# Fitting a nanobody to a dioxygenase LigA domain

How does a binder grip a surface where small nonpolar side chains lie among charged ones? Alanines and valines offer little area to bury, while glutamate and arginine are costly to take out of water. This is the problem at a largely helical site on our target, an extradiol ring-cleavage dioxygenase LigAB LigA subunit domain-containing protein from Pseudomonadota.

Target: MSRRDLEKFLFRFDKEPDLQAAFAEAPEKAFAAFDLSEAEVAVLAARDVATLYEWGLHPLLIRNFAGTVGVRYVGEYRRRGLT

Starting nanobody: EVQLVESGGGLVQAGGSLRLFCAASGFSFSYYVAAWLRQAPGKRREWVADINPTGVTNYADSVKDRFTISRDNAKNTVSLQMNSLKPEDTAIYFCARLMVSRPGGDYTDEDVYDYWGQGTQVTVSS

Folding the sequences together gives this model.
């Protein structure tokens, strides 16, 4: 599966405060300009950084995304030890 | 306008089952964490279960293996299947949406939810 638009989203997300704000307000607003699959939008909306790593996205892009959306959203991050 | 509406509550004997539904308007459950919380008389709301956009679920220890949260994106609903009900499950059950930018990180805290339904009463008799 091509991850081209997912990589574009993550790259722009790191550099664009307006995109970060859109995501924080309502994730669907942030995705509107990108051709993302259902699986990709679900993973981003869940802040599922583990799946991003499994998909082979560049670690720096993932780290920057995680830093912005953070460990604050622990359930969607699938942190071990939280139930 | 964002709204959540719960249904399916009622009176059931211990050991019985109920299924609760939560219908959303003004947003899609495909992009948000949805949760069920419950409040027994004189007690604080307690977190029961949640489901995230990728379908990952979490449960309170007290309901694990008895309750199942699920989502139907086509109908924009979340449901809670409650089996092997006990009198201590008696409560008003609320559907809630997790804040995208929440102040804490502790989803068991009711302050991290931005929209709530009115609740549906579940009563489990001995």

All structures and binding effects here are computed predictions, not laboratory measurements. Numbering runs sequentially along each chain, not by an antibody scheme. Each candidate makes one change to the reference, the best design so far.

## L98A

Binder Leu98, in the third binding loop (CDR3), has no steady target contact. Could L98A give a tighter hold?

Prediction: No, the hold stays similar, and leucine remains. Ala98 finds no lasting partner either. The pose shifts, bringing binder Val100 against target Arg47 and binder Pro103 against target Val71, without net benefit.

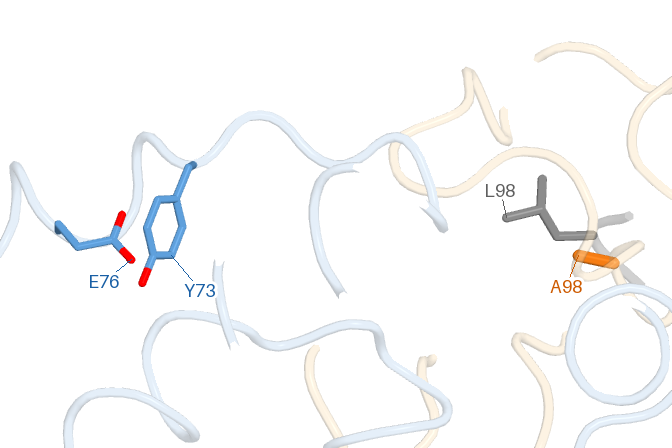
L98A near target Tyr73 and Glu76, with the old side chain gray, the new one orange and target residues blue. Each close-up shows one of several predicted models, with close polar atoms joined by dashes; the discussion ignores those that don't recur across predictions.

## P103V

Binder Pro103, in CDR3, also lacks a steady contact in the reference. Does P103V lose or gain affinity?

Prediction: It gains greatly and becomes the reference. Val103 rests against target Arg47 in a shifted pose. Removing proline's constraint may let the loop reach the arginine's hydrocarbon stem.

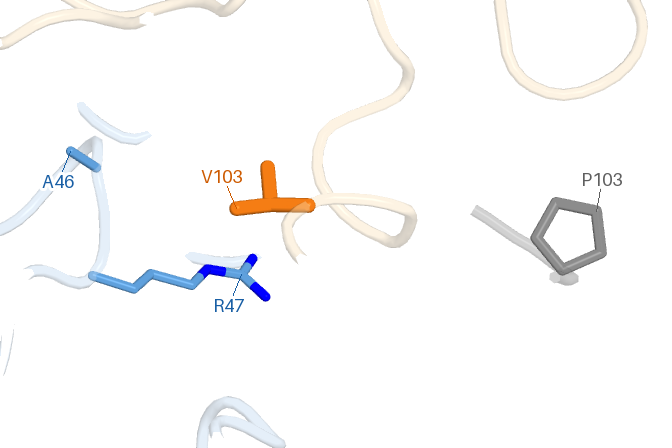
P103V near target Ala46 and Arg47, with the earlier binder overlaid on the new pose.

## Y32D

Binder Tyr32, in CDR1, lies against target Pro27 and Glu28 and hydrogen-bonds to the latter. Your verdict on Y32D: tighter, looser or the same?

Prediction: Far looser, with no reliable placement. Aspartate probably sacrifices ring packing while bringing negative charge toward the glutamate.

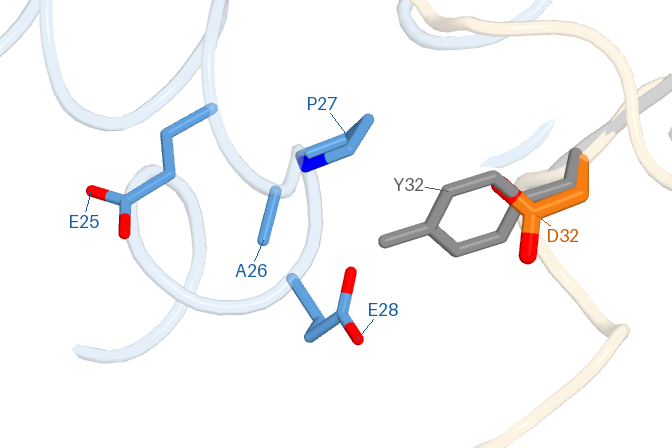
Y32D overlaid on the reference pose, near target Pro27 and Glu28.

## Y31F

Binder Tyr31, in CDR1, nestles against target Glu28, Phe31 and Val41. Could Y31F strengthen the grip?

Prediction: No, it stays similar, and tyrosine remains. Phenylalanine keeps the same partners, suggesting that the hydroxyl contributes little.

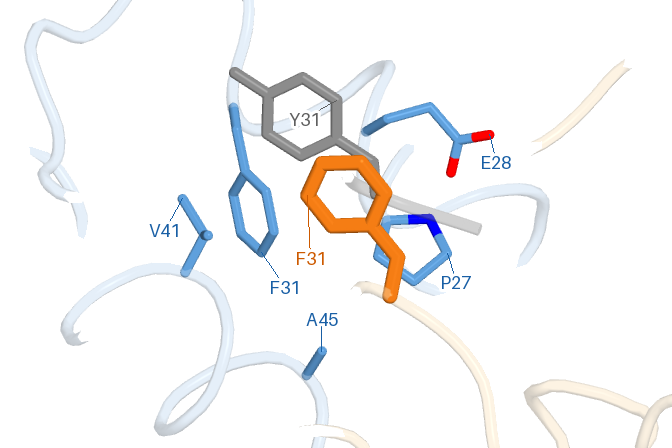
Y31F beside target Glu28, Phe31 and Val41.

## F27Y

Binder Phe27, in CDR1, only grazes target Glu28. Would you expect F27Y to lose or gain affinity?

Prediction: It loses heavily. The pose shifts, yet the contact stays marginal and does not explain the loss. Perhaps the added hydroxyl disturbs the loop's own packing.

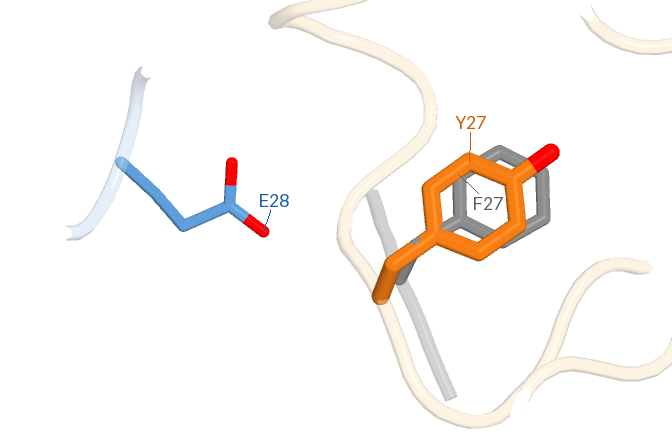
F27Y near target Glu28.

## V103Y

Binder Val103 leans on target Arg47. Is binding with V103Y tighter, looser or the same?

Prediction: Looser. Tyrosine still meets the arginine, but the pose moves, possibly to accommodate the bulky ring.

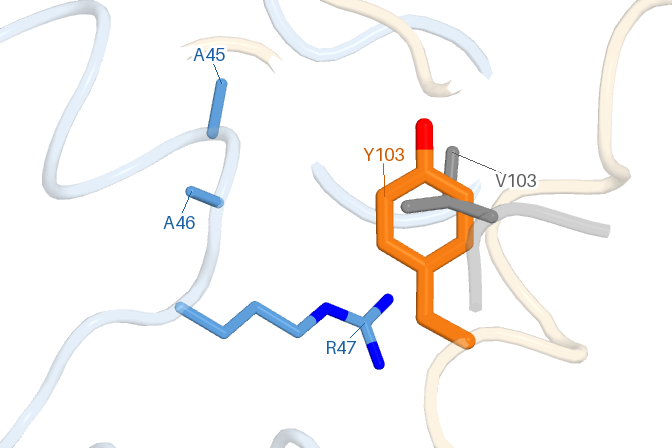
V103Y beside target Ala45, Ala46 and Arg47.

## T54H

Binder Thr54, in CDR2, sits against the target's helical Ala42 and Val43. Could T54H tighten the hold?

Prediction: No, the hold is much looser, and the binder's position becomes uncertain. Histidine's ring may be too large so close to the helix.

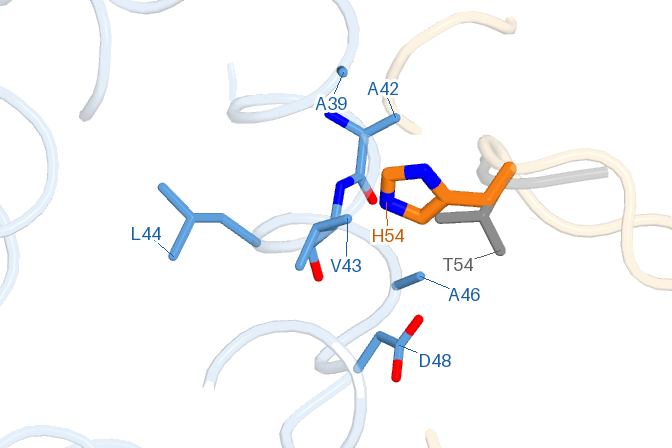
T54H overlaid on the reference pose, near target Ala42 and Val43.

## F27K

F27K puts a positive charge where binder Phe27 brushes target Glu28. Does affinity fall or rise?

Prediction: It falls sharply, and no dependable complex emerges. Any attraction to the glutamate apparently cannot replace the ring, which may support CDR1.

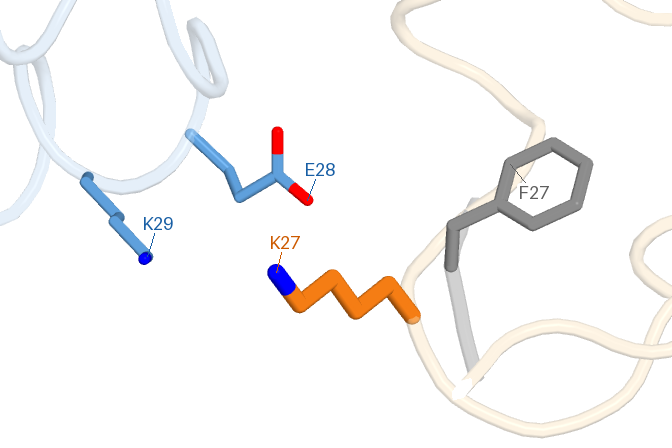
F27K overlaid on the reference pose, near target Glu28 and Lys29.

## F27M

F27M swaps binder Phe27, at the fringe of target Glu28, for a flexible nonpolar chain. Tighter, looser or the same?

Prediction: Far looser, with no clear docking arrangement. Alongside tyrosine and lysine, this suggests that phenylalanine's shape matters as well as its hydrophobicity.

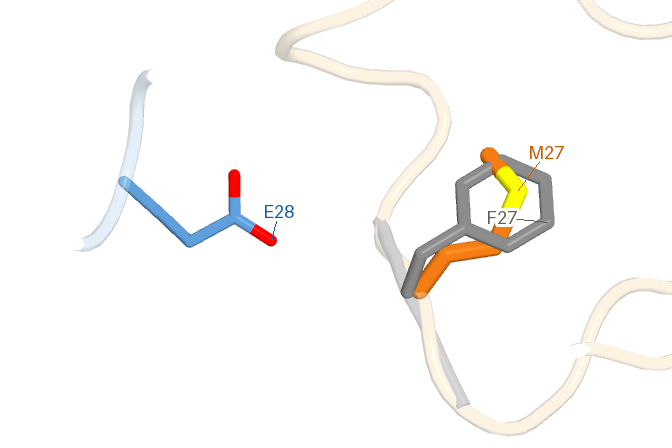
F27M overlaid on the reference pose, near target Glu28.

## Y31R

Binder Tyr31 touches the target's acidic Glu28 and nonpolar Phe31 and Val41. Could Y31R give a firmer hold?

Prediction: No, a much weaker one, without a trustworthy pose. Arginine complements the glutamate's charge but probably covers the nonpolar patch poorly.

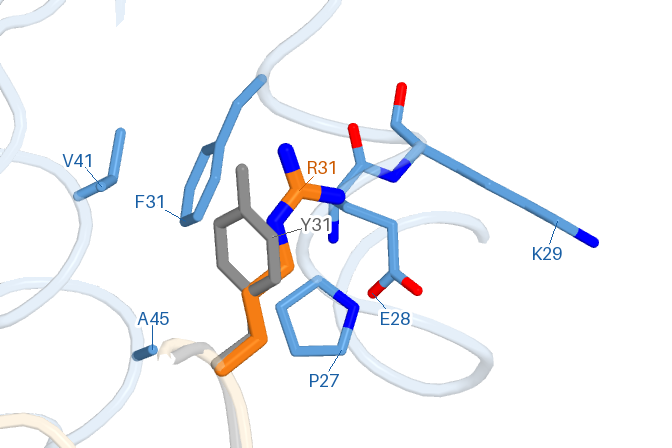
Y31R overlaid on the reference pose, near target Glu28, Phe31 and Val41.

## P53W

Binder Pro53, in CDR2, fits against target Ala42, Ala45 and Ala46. Can you tell whether P53W loses or gains affinity?

Prediction: It loses a great deal, leaving the placement unresolved. These alanines likely form a shallow surface with no pocket for tryptophan, and proline may also shape the loop.

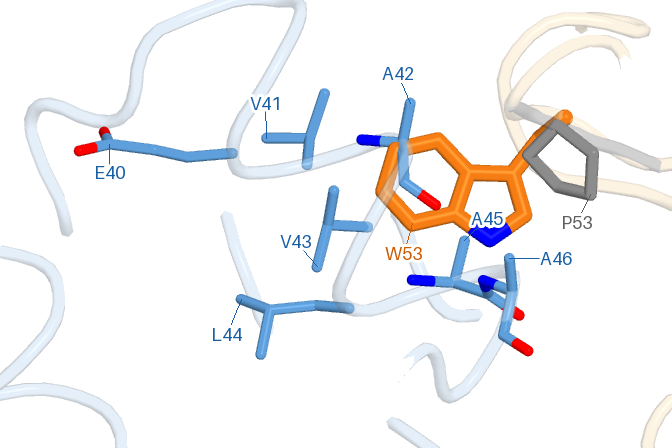
P53W overlaid on the reference pose, near target Ala42, Ala45 and Ala46.

## Y31T

Y31T puts a short, branched side chain where binder Tyr31 spans target Glu28, Phe31 and Val41. Your verdict: tighter, looser or the same?

Prediction: Far looser, with no convincing pose. Threonine presumably cannot reach across the patch as an aromatic ring does.

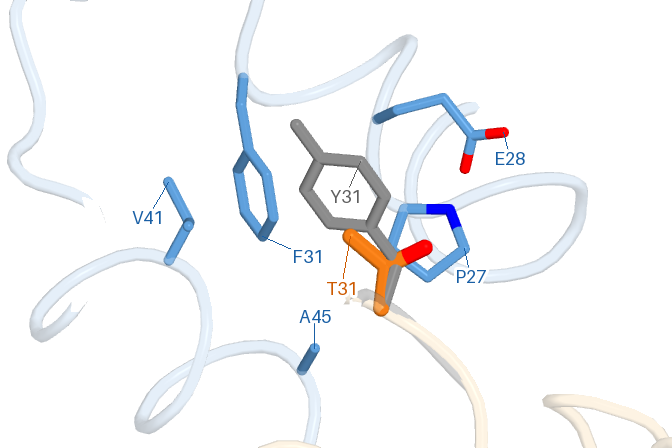
Y31T overlaid on the reference pose, near target Glu28, Phe31 and Val41.

## V100P

Binder Val100, in CDR3, contacts target Ala24 and Pro27, and its backbone hydrogen-bonds to target Arg47. Could V100P tighten the hold?

Prediction: Yes, and it becomes the reference. Pro100 keeps the Pro27 contact and the Arg47 bond. The pose shifts, and binder Ser101 gains a backbone-to-backbone hydrogen bond with target Ala24. Removing valine's branches may let the backbones approach.

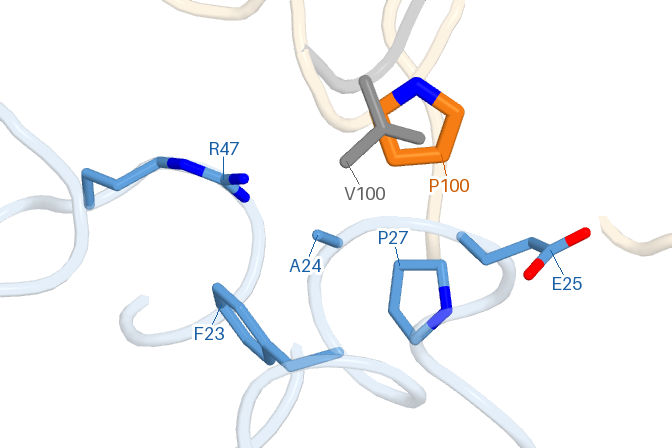
V100P among target Ala24, Pro27 and Arg47.

## P100A

Binder Pro100 now engages target Pro27 and Arg47. Does P100A lose or gain affinity?

Prediction: Neither, so proline stays. Alanine preserves both the packing and the backbone bond, suggesting that compactness matters more here than rigidity.

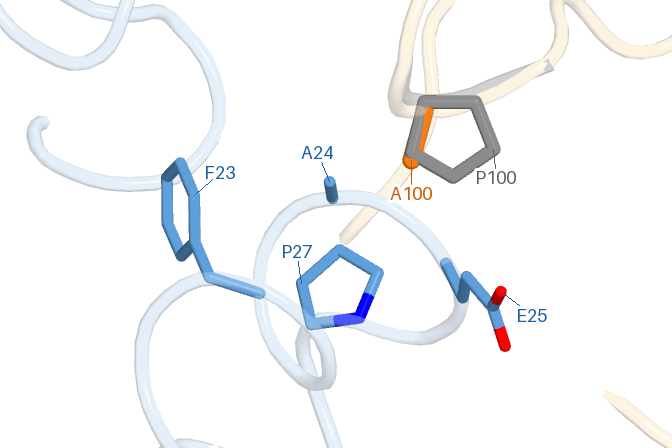
P100A beside target Ala24 and Pro27.

## S30L

Binder Ser30, in CDR1, scarcely reaches target Ala42. Does S30L make binding tighter, looser or the same?

Prediction: Tighter, making this the reference. Leu30 settles against target Glu38 and Val41, probably extending the nonpolar contact beside binder Tyr31.

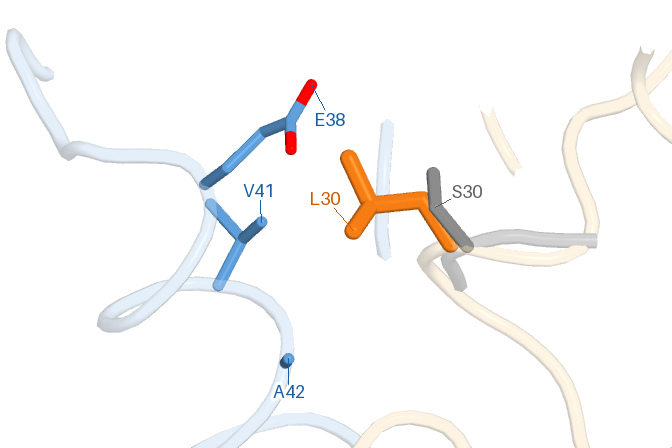
S30L beside target Glu38, Val41 and Ala42.

## Y31F alongside Leu30

With leucine next door, binder Tyr31 still meets target Glu28, Phe31 and Val41. Could Y31F tighten the hold in this setting?

Prediction: No, it stays similar, and tyrosine is kept. The pose shifts but the ring's partners persist, so the hydroxyl again seems dispensable.

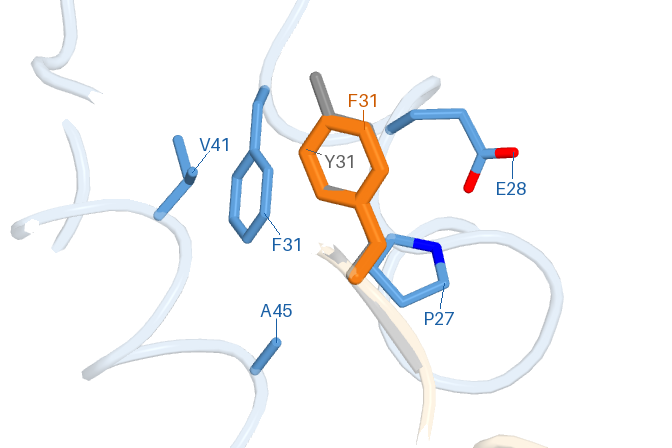
Y31F near target Glu28, Phe31 and Val41.

## V103T

Binder Val103 rests on target Arg47, and V103T exchanges a methyl for a hydroxyl. Is affinity lost or gained?

Prediction: Neither, and valine stays. The similarly shaped threonine keeps the packing and adds a hydrogen bond to the arginine, which may only repay the cost of shedding water.

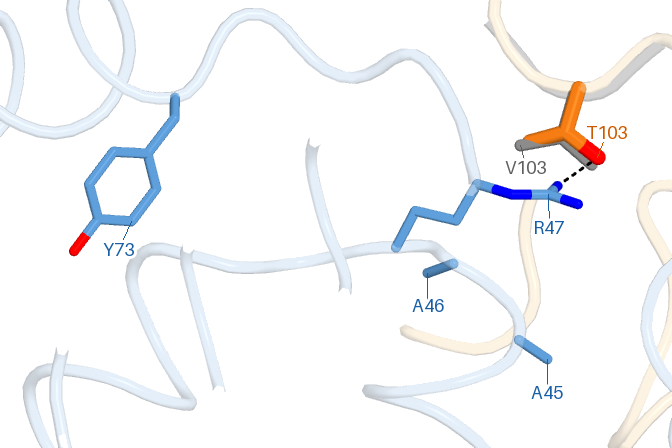
V103T beside target Ala46, Arg47 and Tyr73.

## Y32R

Binder Tyr32 covers target Pro27 and Glu28, hydrogen-bonding to the glutamate. What is your call on Y32R: tighter, looser or the same?

Prediction: Looser. Arg32 forms a salt bridge with target Glu28, but the ring's packing is gone, and the charge pair apparently cannot compensate.

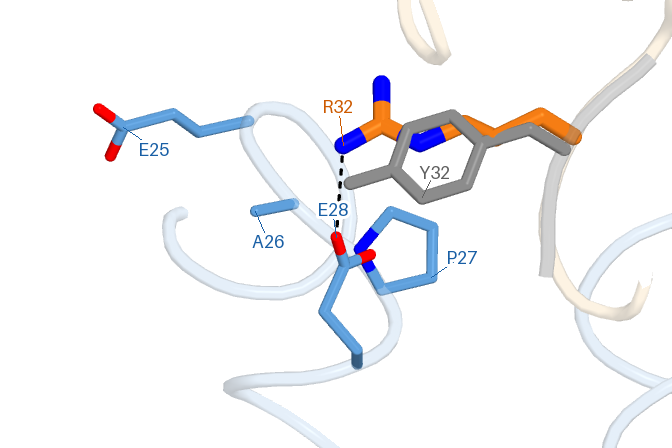
Y32R beside target Pro27 and Glu28.

## D106P

Binder Asp106, in CDR3, has no persistent target contact. Could D106P give a tighter hold?

Prediction: No, the hold stays similar, and aspartate remains. Proline makes no steady contact either, consistent with a position outside the interface.

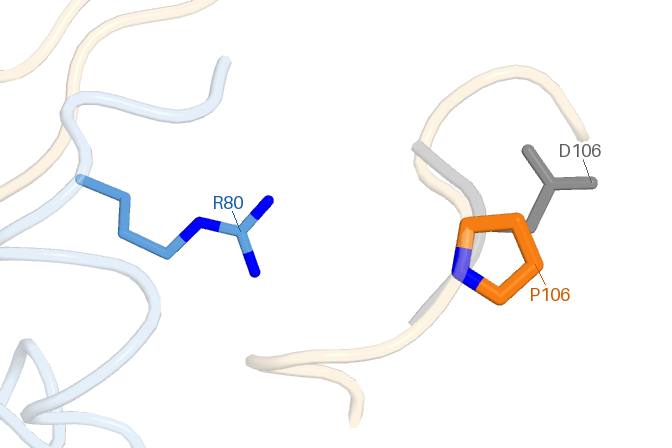
D106P shown with target Arg80.

## The design with S30L/V100P/P103V

The best design overall carries S30L/V100P/P103V. It is predicted to bind far better than the start, through a confidently modelled interface.

Final nanobody: EVQLVESGGGLVQAGGSLRLFCAASGFSFLYYVAAWLRQAPGKRREWVADINPTGVTNYADSVKDRFTISRDNAKNTVSLQMNSLKPEDTAIYFCARLMPSRVGGDYTDEDVYDYWGQGTQVTVSS

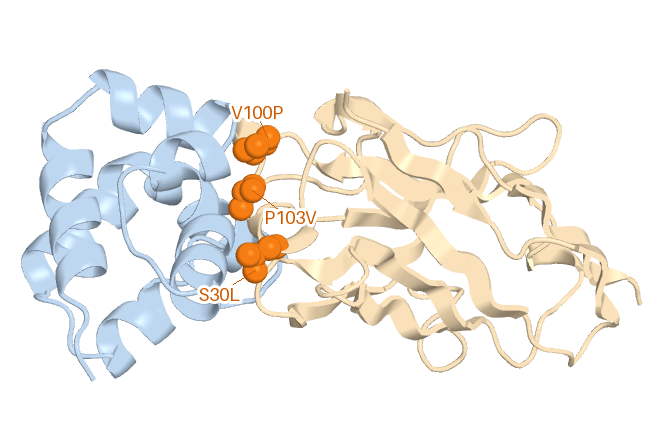
The final complex, with the target pale blue, the binder pale orange and the S30L/V100P/P103V side chains as orange spheres.

## What this target wants from a binder

In CDR1, the predictions favor nonpolar and aromatic packing. That means leucine at binder position 30 against target Glu38 and Val41, tyrosine or phenylalanine at 31 over target Glu28, Phe31 and Val41, and tyrosine at 32 to cover target Pro27 and hydrogen-bond to Glu28. Binder Phe27 is best retained despite its minimal contact.

In CDR2, they favor the compact Pro53 and Thr54 against the target's alanine-rich helix. In CDR3, they favor proline or alanine at 100, backbone hydrogen bonds to target Arg47 and Ala24, and a small branched residue, valine or threonine, at 103 against target Arg47.

The predictions argue against large rings at binder positions 53, 54 and 103, and against trading the CDR1 aromatics for short or charged side chains, even when an opposite charge lies nearby on the target.